Antibody variants against a WYL domain-containing protein

The target is a WYL domain-containing protein from Clostridiaceae.

Target sequence: MYPQDYRRPCEVISYYKEGKVYPLKFRFYSVENAAYYVYEVEKIYYVLEEHSNGLTEKTFFVRGKRKRLKERHALYLDPRHKSWWILT

Starting antibody Fv, numbered sequentially along each chain: VH: QVQLVQSGAEVKKPGASVKVSCKASGYTFTDYTMHWVRQAPGQGLEWVGWIMGNIDFDFYAQKFRGRVTMTRDTSISTAYMELSRLRSDDTAVYYCARSSMRSRSSYSRLDPWGRGTLVTVSS VL: QAVLTQPPSVSGAPGQRVTISCTGSSSNTGLGYPVHWYQQLPGTAPKLLIYENNKRPSGVPDRFSGSKSGTSASLAITGLQAEDEADYYCQSSINPAVPFVFGGGTQLTVL

Computed backbone of the complex, before any changes:
């Protein structure tokens, strides 16, 4: 169990088609490295939708590419604020 | 009926790697997510990560990223956890446990659990 | 900044009622998630005891019960028996990717 924040704010460039959202690129600021990390969404493996209290959470389990690195990430769209987060 | 049978105890030196297996039976392996949880001697439970059964996607607790790899072989209904660059504080019992939902969900609980695999890291 | 806090130990005499608290924060989850409880007898793997705050799996006696209010959950054991001597863990989710966070565990001693 970690004493650190379990989500980080991120900025997402997304594409909307037929009422569905598709994240294309995302970035977040790493305090540890004092730098923005920028990813292209290379693949969306799964979209988890969870419904509670009239709200729908969406989580995109993706492979992001940054330079030569490919990493798995979970991108969370908060239905209350329409804001994006990287889940950690 | 549902069973998770884990590989046997391991003794490793610091810097080595270990790979623990978890063979599932009594359910459709590809419909569920497998989790790994560890417990150091005299300590509490610590979640390590999960891997989906039918989708090649894995997710780890931040503490283990860079050192843990979870894989599966659907042809033999077996999940694996490999931990590298072992340290003495990696000494623990490593459990596999199935999520209760057919897919990953924030409402999931762990049922059943394997019996655990003791990994001892000592010089 | 512990996510789920449990007392380290509780005790009771046979026949008595004990409760084990599990206190968390909803600030990191955004929507609040159910609490589950696990019993770990000495030398064994954990076993699901209570799920979704207050539901019992088949085979769990009705003297085990759970409740949740806000960010606090409670496991109650009535008619305490010697075989209940075990460690008890609460578990919930932080977010959809980190669905398993455990409390620190509570050692129950039957006097």
């Amino acid at each position: 169990m970690y004493p650190q924040d379990y989500r980080r704010p991120c900025e997402v460039i997304s594409y909307y088609k037929e009422g569905k959202v598709y994240p294309l690129k995302f970035r977040f600021y790493s305090v540890e490295n004092a730098a923005y990390y920028v990813y292209e969404v290379e693949k969306i493996y799964y979209v988890l939708e969870e419904h509670s209290n009239g709200l729908t959470e969406k989580t995109f389990f993706v492979r992001g590419k940054r330079k030569r690195l490919k990493e798995r990430h979970a991108l969370y769209l908060d239905p209350r604020h329409k804001s994006w987060w990287i889940l950690t | 009926q549902v069973q998770l049978v884990q590989s046997g105890a391991e003794v490793k030196k610091p810097g080595a790697s270990v790979k623990v297996s978890c063979k599932a039976s009594g359910y459709t392996f590809t419909d569920y997510t497998m989790h790994w949880v560890r417990q150091a001697p005299g300590q509490g439970l610590e979640w390590v990560g999960w891997i989906m059964g039918n989708i090649d996607f894995d997710f780890y607790a931040q503490k283990f990223r860079g050192r843990v790899t979870m894989t599966r072989d659907t042809s033999i209904s077996t999940a694996y956890m490999e931990l590298s660059r072992l340290r003495s504080d990696d000494t623990a019992v490593y459990y596999c446990a199935r999520s209760s939902m057919r897919s990953r969900s924030s409402y999931s609980r762990l049922d059943p659990w394997g019996r655990g695999t003791l990994v001892t890291v000592s010089s | 900044q512990a996510v789920l806090t449990q007392p380290p130990s509780v005790s009771g005499a046979p026949g008595q009622r004990v409760t084990i608290s599990c206190t968390g924060s909803s600030s990191n989850t955004g929507l609040g998630y159910p609490v589950h409880w696990y019993q770990q007898l000495p030398g064994t793997a954990p076993k699901l005891l209570i799920y979704e705050n207050n539901k019992r799996p088949s085979g769990v006696p009705d003297r085990f019960s759970g409740s949740k209010s806000g960010t606090s959950a409670s496991l109650a054991i009535t008619g305490l028996q010697a075989e209940d001597e075990a460690d008890y863990y609460c578990q919930s989710s932080i977010n959809p990717a980190v669905p398993f966070v455990f409390g620190g565990g509570t050692q129950l001693t039957v006097l």

All structures here are computed, and whether a mutation strengthens, weakens or maintains binding is predicted rather than measured.

Round 1 puts tyrosine in place of heavy-chain Phe57, in CDR-H2, and the calculation rates it about level with the start. Both rings lie against target Tyr45, Phe61, Val62 and Arg72. Tyrosine adds a hydrogen bond to the backbone of target His73, which perhaps only repays the cost of taking its hydroxyl out of water. The starting design remains the parent sequence, the best so far and the basis for the next variant.

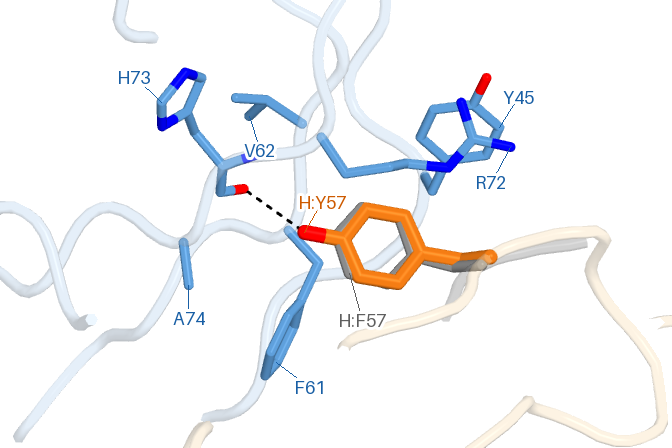
Tyrosine (orange) in place of heavy-chain Phe57 (gray), with target residues including Tyr45, Phe61 and His73 in blue. Here and below, any dashes link polar atoms that lie close in one sampled model; some don't hold up in repeat predictions, and the text doesn't count them.

Round 2 combines arginine in place of heavy-chain Phe57, serine in place of heavy-chain Asp58 and arginine in place of light-chain Tyr33. The calculation strongly disfavors the set and finds no reliable binding arrangement. The variant gives up the aromatic packing of Phe57, the salt bridge from Asp58 to target Arg72 and a glancing contact between Tyr33 and target Glu57. A new positive charge near Arg72 may compound these losses.

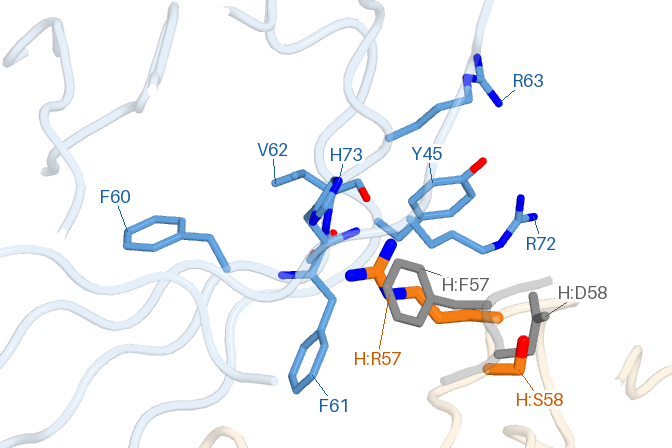
Arginine and serine in place of heavy-chain Phe57 and Asp58, overlaid on the parent pose near target Phe61 and Arg72.

Round 3 has leucine in place of heavy-chain Ile55, tryptophan in place of heavy-chain Phe57 and aspartate in place of light-chain Asn95, and is disfavored. Leu55 keeps target Tyr45 but loses Tyr46, while Trp57 extends to target His73 and Ala74. Position 95 trades target Tyr6 and Leu87 for Pro3 and a salt bridge with Arg7. The antibody shifts, and heavy-chain Asp56 loses its salt bridge to target Arg72, so the new contacts seem to come at the expense of established ones.

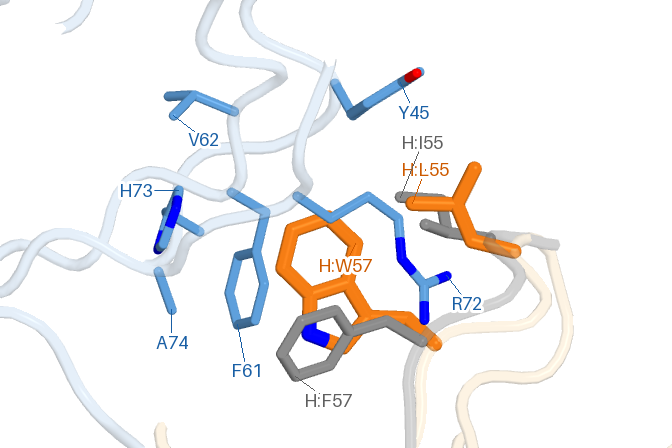
Leucine and tryptophan in place of heavy-chain Ile55 and Phe57, near target Tyr45, Phe61 and Ala74.

In round 4, glycine in place of heavy-chain Arg104 is favored by the calculation. This CDR-H3 arginine only grazes target Glu50, and glycine makes no lasting contact, but heavy-chain Tyr107 now settles against Glu50. The benefit may therefore be indirect, with a more flexible loop positioning a neighbor. This variant becomes the parent sequence.

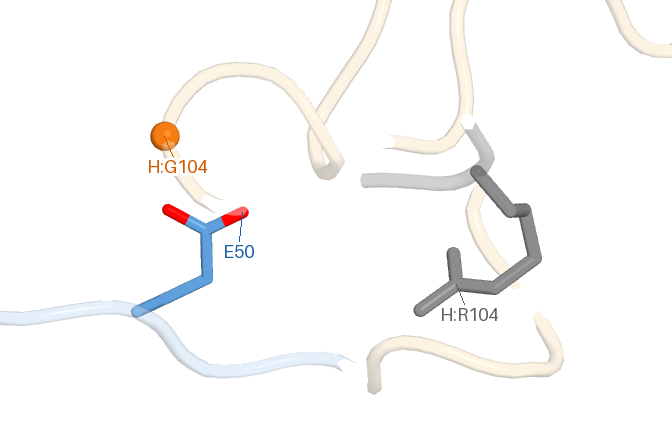
Glycine in place of heavy-chain Arg104, near target Glu50.

Round 5 introduces asparagine in place of heavy-chain Ser105, valine in place of light-chain Ile94 and lysine in place of light-chain Pro96. The combination is strongly disfavored, with no dependable model of the complex. In the parent sequence, Ser105 brushes target Glu50, Ile94 rests on target Tyr6, and Pro96 sits against target Thr59 and Tyr76. A long, charged lysine could fit that last site poorly, though its effect cannot be separated from the others.

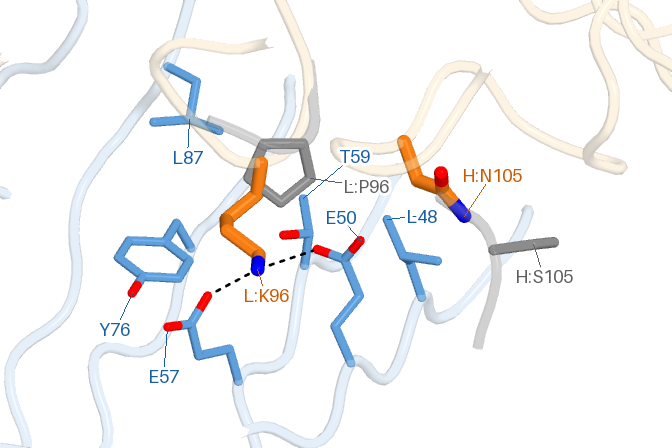
Lysine in place of light-chain Pro96 and asparagine in place of heavy-chain Ser105, with target Glu50, Thr59 and Tyr76.

Round 6 tests tyrosine in place of heavy-chain Ser105, which the calculation disfavors. A marginal contact with target Glu50 becomes a hydrogen bond from the tyrosine's backbone, but heavy-chain Tyr107 no longer lies against Glu50. A second bulky ring may disturb the loop's arrangement.

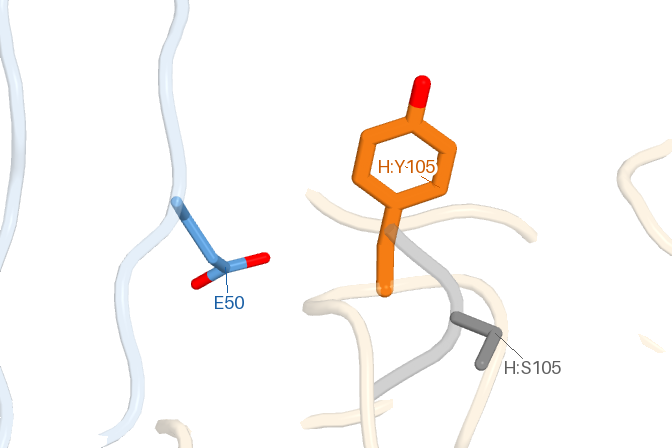
Tyrosine in place of heavy-chain Ser105, beside target Glu50.

Tryptophan in place of heavy-chain Tyr107, in round 7, is disfavored. The larger ring meets target Leu48 instead of Glu50, and heavy-chain Met101 gains contact with target Tyr46. However, heavy-chain Ser106 loses its hydrogen bonds to Glu50, and the added packing apparently fails to compensate.

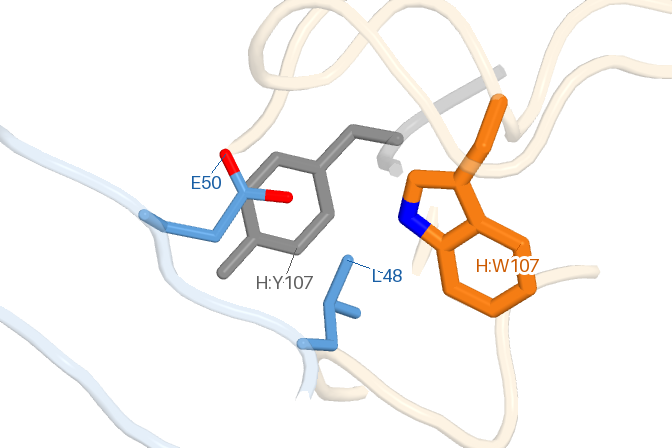
Tryptophan in place of heavy-chain Tyr107, with target Leu48 and Glu50.

Round 8 puts glutamine in place of light-chain Pro96, in CDR-L3, and the calculation is essentially indifferent. Proline rests against target Thr59 and Tyr76. Glutamine leaves Tyr76, lies along Leu48, Glu57 and Thr59, and hydrogen-bonds to the backbone and side chain of Thr59. This looks like an even exchange, and the parent sequence keeps proline.

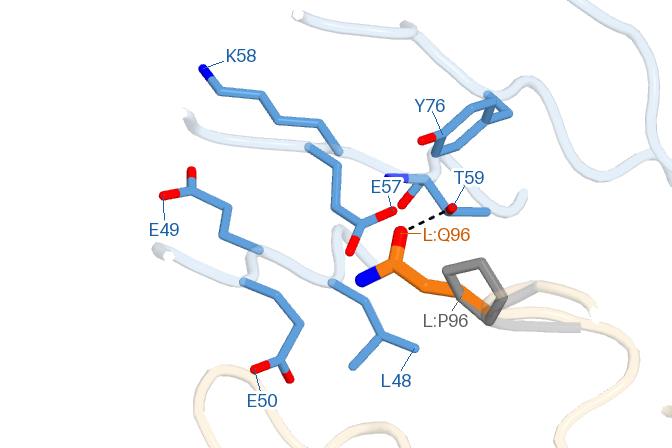
Glutamine in place of light-chain Pro96, among target Leu48, Glu57, Thr59 and Tyr76.

In round 9, threonine in place of light-chain Asn95 is disfavored. Either residue touches target Leu87, so the difference seems to lie elsewhere: light-chain Pro96 loses target Thr59, and heavy-chain Gln62 loses its hydrogen bond to the backbone of target Thr88. Threonine branches close to the backbone and may alter the shape of CDR-L3.

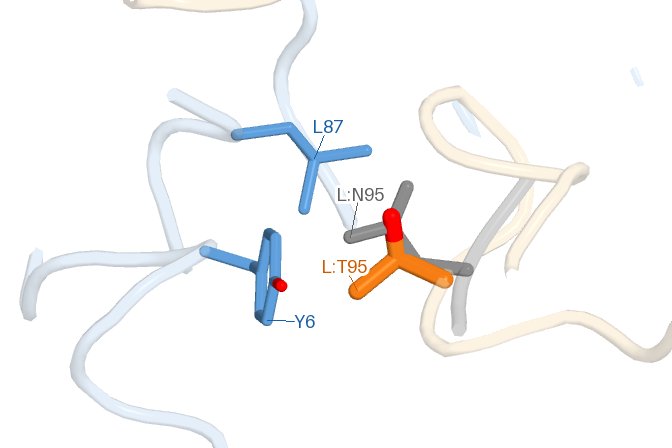
Threonine in place of light-chain Asn95, with target Tyr6 and Leu87.

Round 10 brings together asparagine in place of heavy-chain Phe57, glycine in place of heavy-chain Ser105 and phenylalanine in place of light-chain Asn95. The calculation heavily disfavors the variant and cannot place it on the target with confidence. A small amide is probably a poor substitute for the ring against target Tyr45, Phe61 and Arg72, although a looser loop near target Glu50 or extra bulk at Leu87 could also contribute.

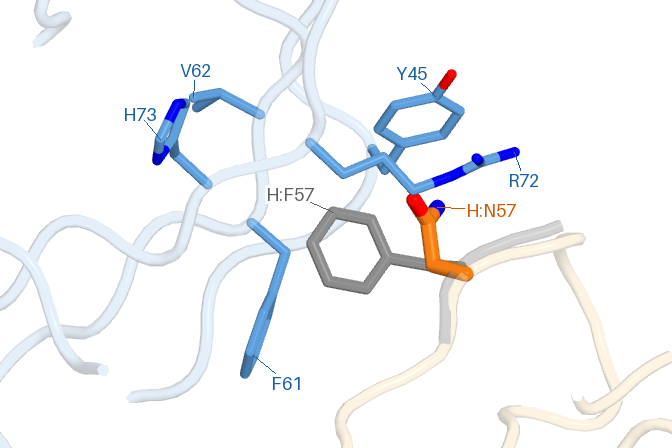
Asparagine in place of heavy-chain Phe57, overlaid on the parent pose near target Tyr45, Phe61 and Arg72.

Round 11 tests tryptophan in place of heavy-chain Phe57 alone, and it is strongly disfavored. The indole keeps target Tyr45, Phe61 and Arg72 and adds His73 and Ala74, but the antibody moves. Although light-chain Pro99 gains target Tyr6, heavy-chain Trp50 leaves target Phe61, heavy-chain Asp56 loses its salt bridge to Arg72, and heavy-chain Gln62 loses its bond to the backbone of target Asp5. The ring appears too large to fit without displacing its neighbors.

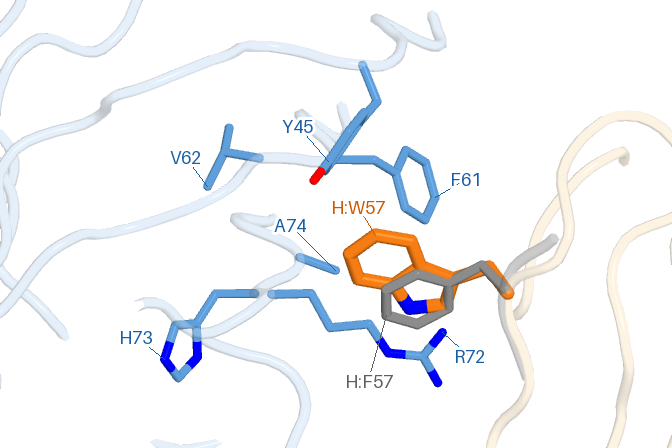
Tryptophan in place of heavy-chain Phe57, with target Phe61, Arg72, His73 and Ala74.

With leucine in place of light-chain Pro96, round 12 is strongly disfavored. Leucine retains target Tyr76 but exchanges Thr59 for Glu50 and Glu57, while heavy-chain Gln62 and Ser106 lose hydrogen bonds to the target. Since glutamine is tolerated here, the loss of proline is unlikely to be the whole cause. More plausibly, leucine enters polar surroundings without glutamine's ability to hydrogen-bond.

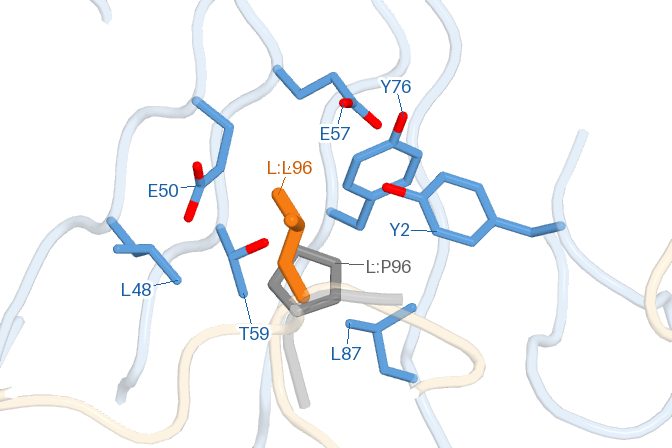
Leucine in place of light-chain Pro96, among target Glu50, Glu57, Thr59 and Tyr76.

Round 13 makes three heavy-chain mutations: asparagine in place of Ile55, arginine in place of Gly104 and phenylalanine in place of Tyr107. The calculation favors the set. Asn55 keeps target Tyr45 and gives up Tyr46, which heavy-chain Met101 now engages. Phe107 lies on target Leu48 rather than Glu50, and heavy-chain Ser106 loses its bonds to Glu50. The restored Arg104 stretches along target Leu48 and Glu50, hydrogen-bonds through its backbone to Glu50 and the Glu49 backbone, and forms a salt bridge with Glu57.

Arginine suits this acidic strand surface, yet it made little contact in the starting design, so its value seems to depend on its neighbors. No single mutation can take the credit, and all three pass into the parent sequence.

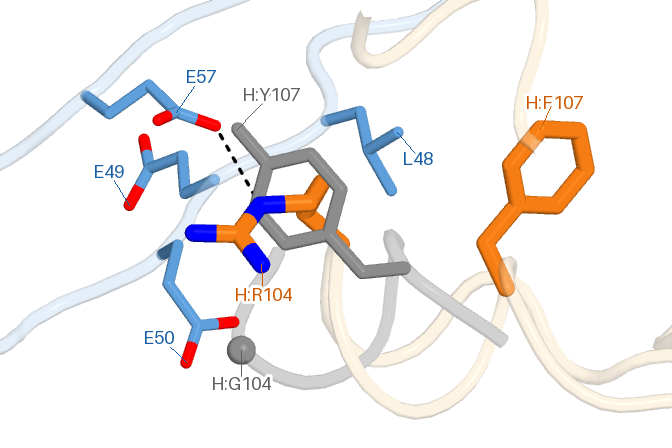
Arginine and phenylalanine in place of heavy-chain Gly104 and Tyr107, with target Leu48, Glu49, Glu50 and Glu57.

Round 14 puts tryptophan in place of Asp56, isoleucine in place of Phe57 and isoleucine in place of Ser103, all in the heavy chain. The result is strongly disfavored, and no trustworthy complex emerges. Ser103 only skims target Leu48, Glu49 and Glu50, so the likelier cause is removing both the Asp56 salt bridge to target Arg72 and the adjacent aromatic ring.

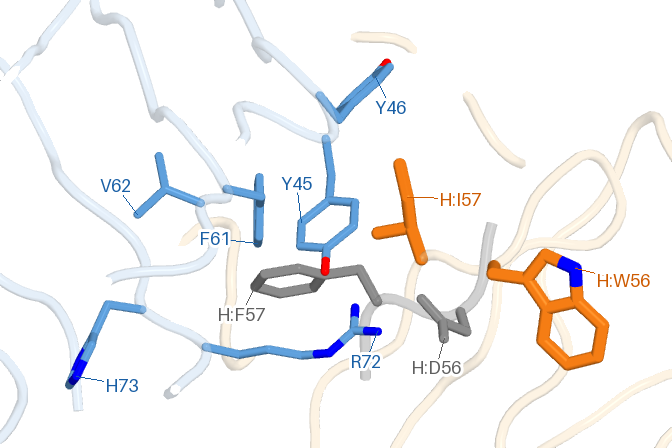
Tryptophan and isoleucine in place of heavy-chain Asp56 and Phe57, near target Tyr45, Phe61 and Arg72.

Round 15 combines tyrosine in place of heavy-chain Phe57, leucine in place of light-chain Ile94 and aspartate in place of light-chain Asn95. The calculation disfavors this by a wide margin. Tyr57 again bonds to the backbone of target His73, Leu94 reaches target Pro3 as well as Tyr6, and Asp95 swaps a hydrogen bond to the Tyr6 backbone for a salt bridge with target Arg7. The antibody repositions, and heavy-chain framework residues Gln62 and Arg65 lose their bonds to the target backbone. Tyrosine alone was neutral in an earlier parent sequence, which casts suspicion on the light-chain mutations without isolating either.

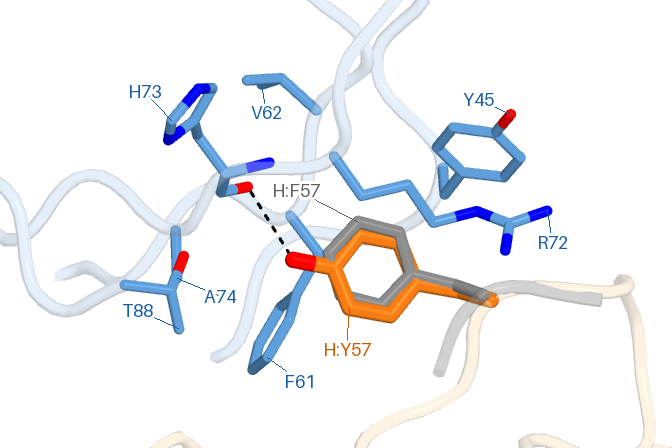
Tyrosine in place of heavy-chain Phe57, with target Tyr45, Phe61, Arg72 and His73.

In round 16, leucine in place of light-chain Phe100 is favored by the calculation and is carried forward. Neither side chain at this CDR-L3 position makes sustained contact with the target, so the contacts do not explain the gain.

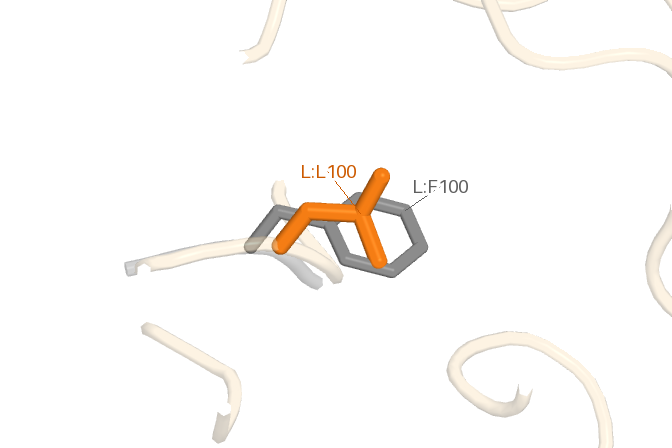
Leucine in place of light-chain Phe100, with no target residue near enough to be drawn.

The round 16 variant is the best overall, strongly favored over the start and with a confidently predicted interface. Its net changes are heavy-chain Asn55 and Phe107 and light-chain Leu100.

Final sequence: VH: QVQLVQSGAEVKKPGASVKVSCKASGYTFTDYTMHWVRQAPGQGLEWVGWIMGNNDFDFYAQKFRGRVTMTRDTSISTAYMELSRLRSDDTAVYYCARSSMRSRSSFSRLDPWGRGTLVTVSS VL: QAVLTQPPSVSGAPGQRVTISCTGSSSNTGLGYPVHWYQQLPGTAPKLLIYENNKRPSGVPDRFSGSKSGTSASLAITGLQAEDEADYYCQSSINPAVPLVFGGGTQLTVL

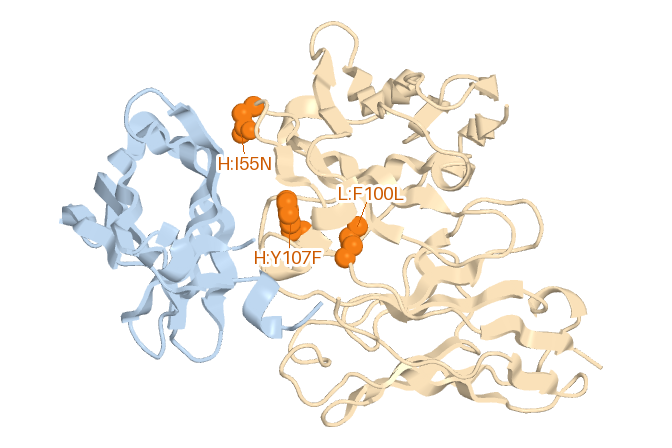
The final complex, with the target in pale blue, the antibody in pale orange and side chains that differ from the start as orange spheres.

Against this target, the predictions favor a phenylalanine or tyrosine ring at heavy-chain position 57, lying on target Tyr45, Phe61, Val62 and Arg72. Heavy-chain Trp50 and Met52 extend the nonpolar packing, while Asp56 and Asp58 pair their negative charges with target Arg72. In CDR-H3, the preferred arrangement, seen together with heavy-chain Asn55, sets Arg104 along the target's glutamates and Phe107 on target Leu48. The light chain is best served by Asn95 near target Tyr6 and Leu87, proline or glutamine at position 96 against target Thr59, and leucine at position 100.

The predictions argue against tryptophan at heavy-chain position 57 or 107, tyrosine at heavy-chain 105, threonine at light-chain 95 and leucine at light-chain 96, and against combinations that remove the ring at heavy-chain 57. Added contacts tend to be disfavored when they cost a salt bridge to target Arg72 or the hydrogen bonds from heavy-chain Gln62 and Arg65 to the target backbone.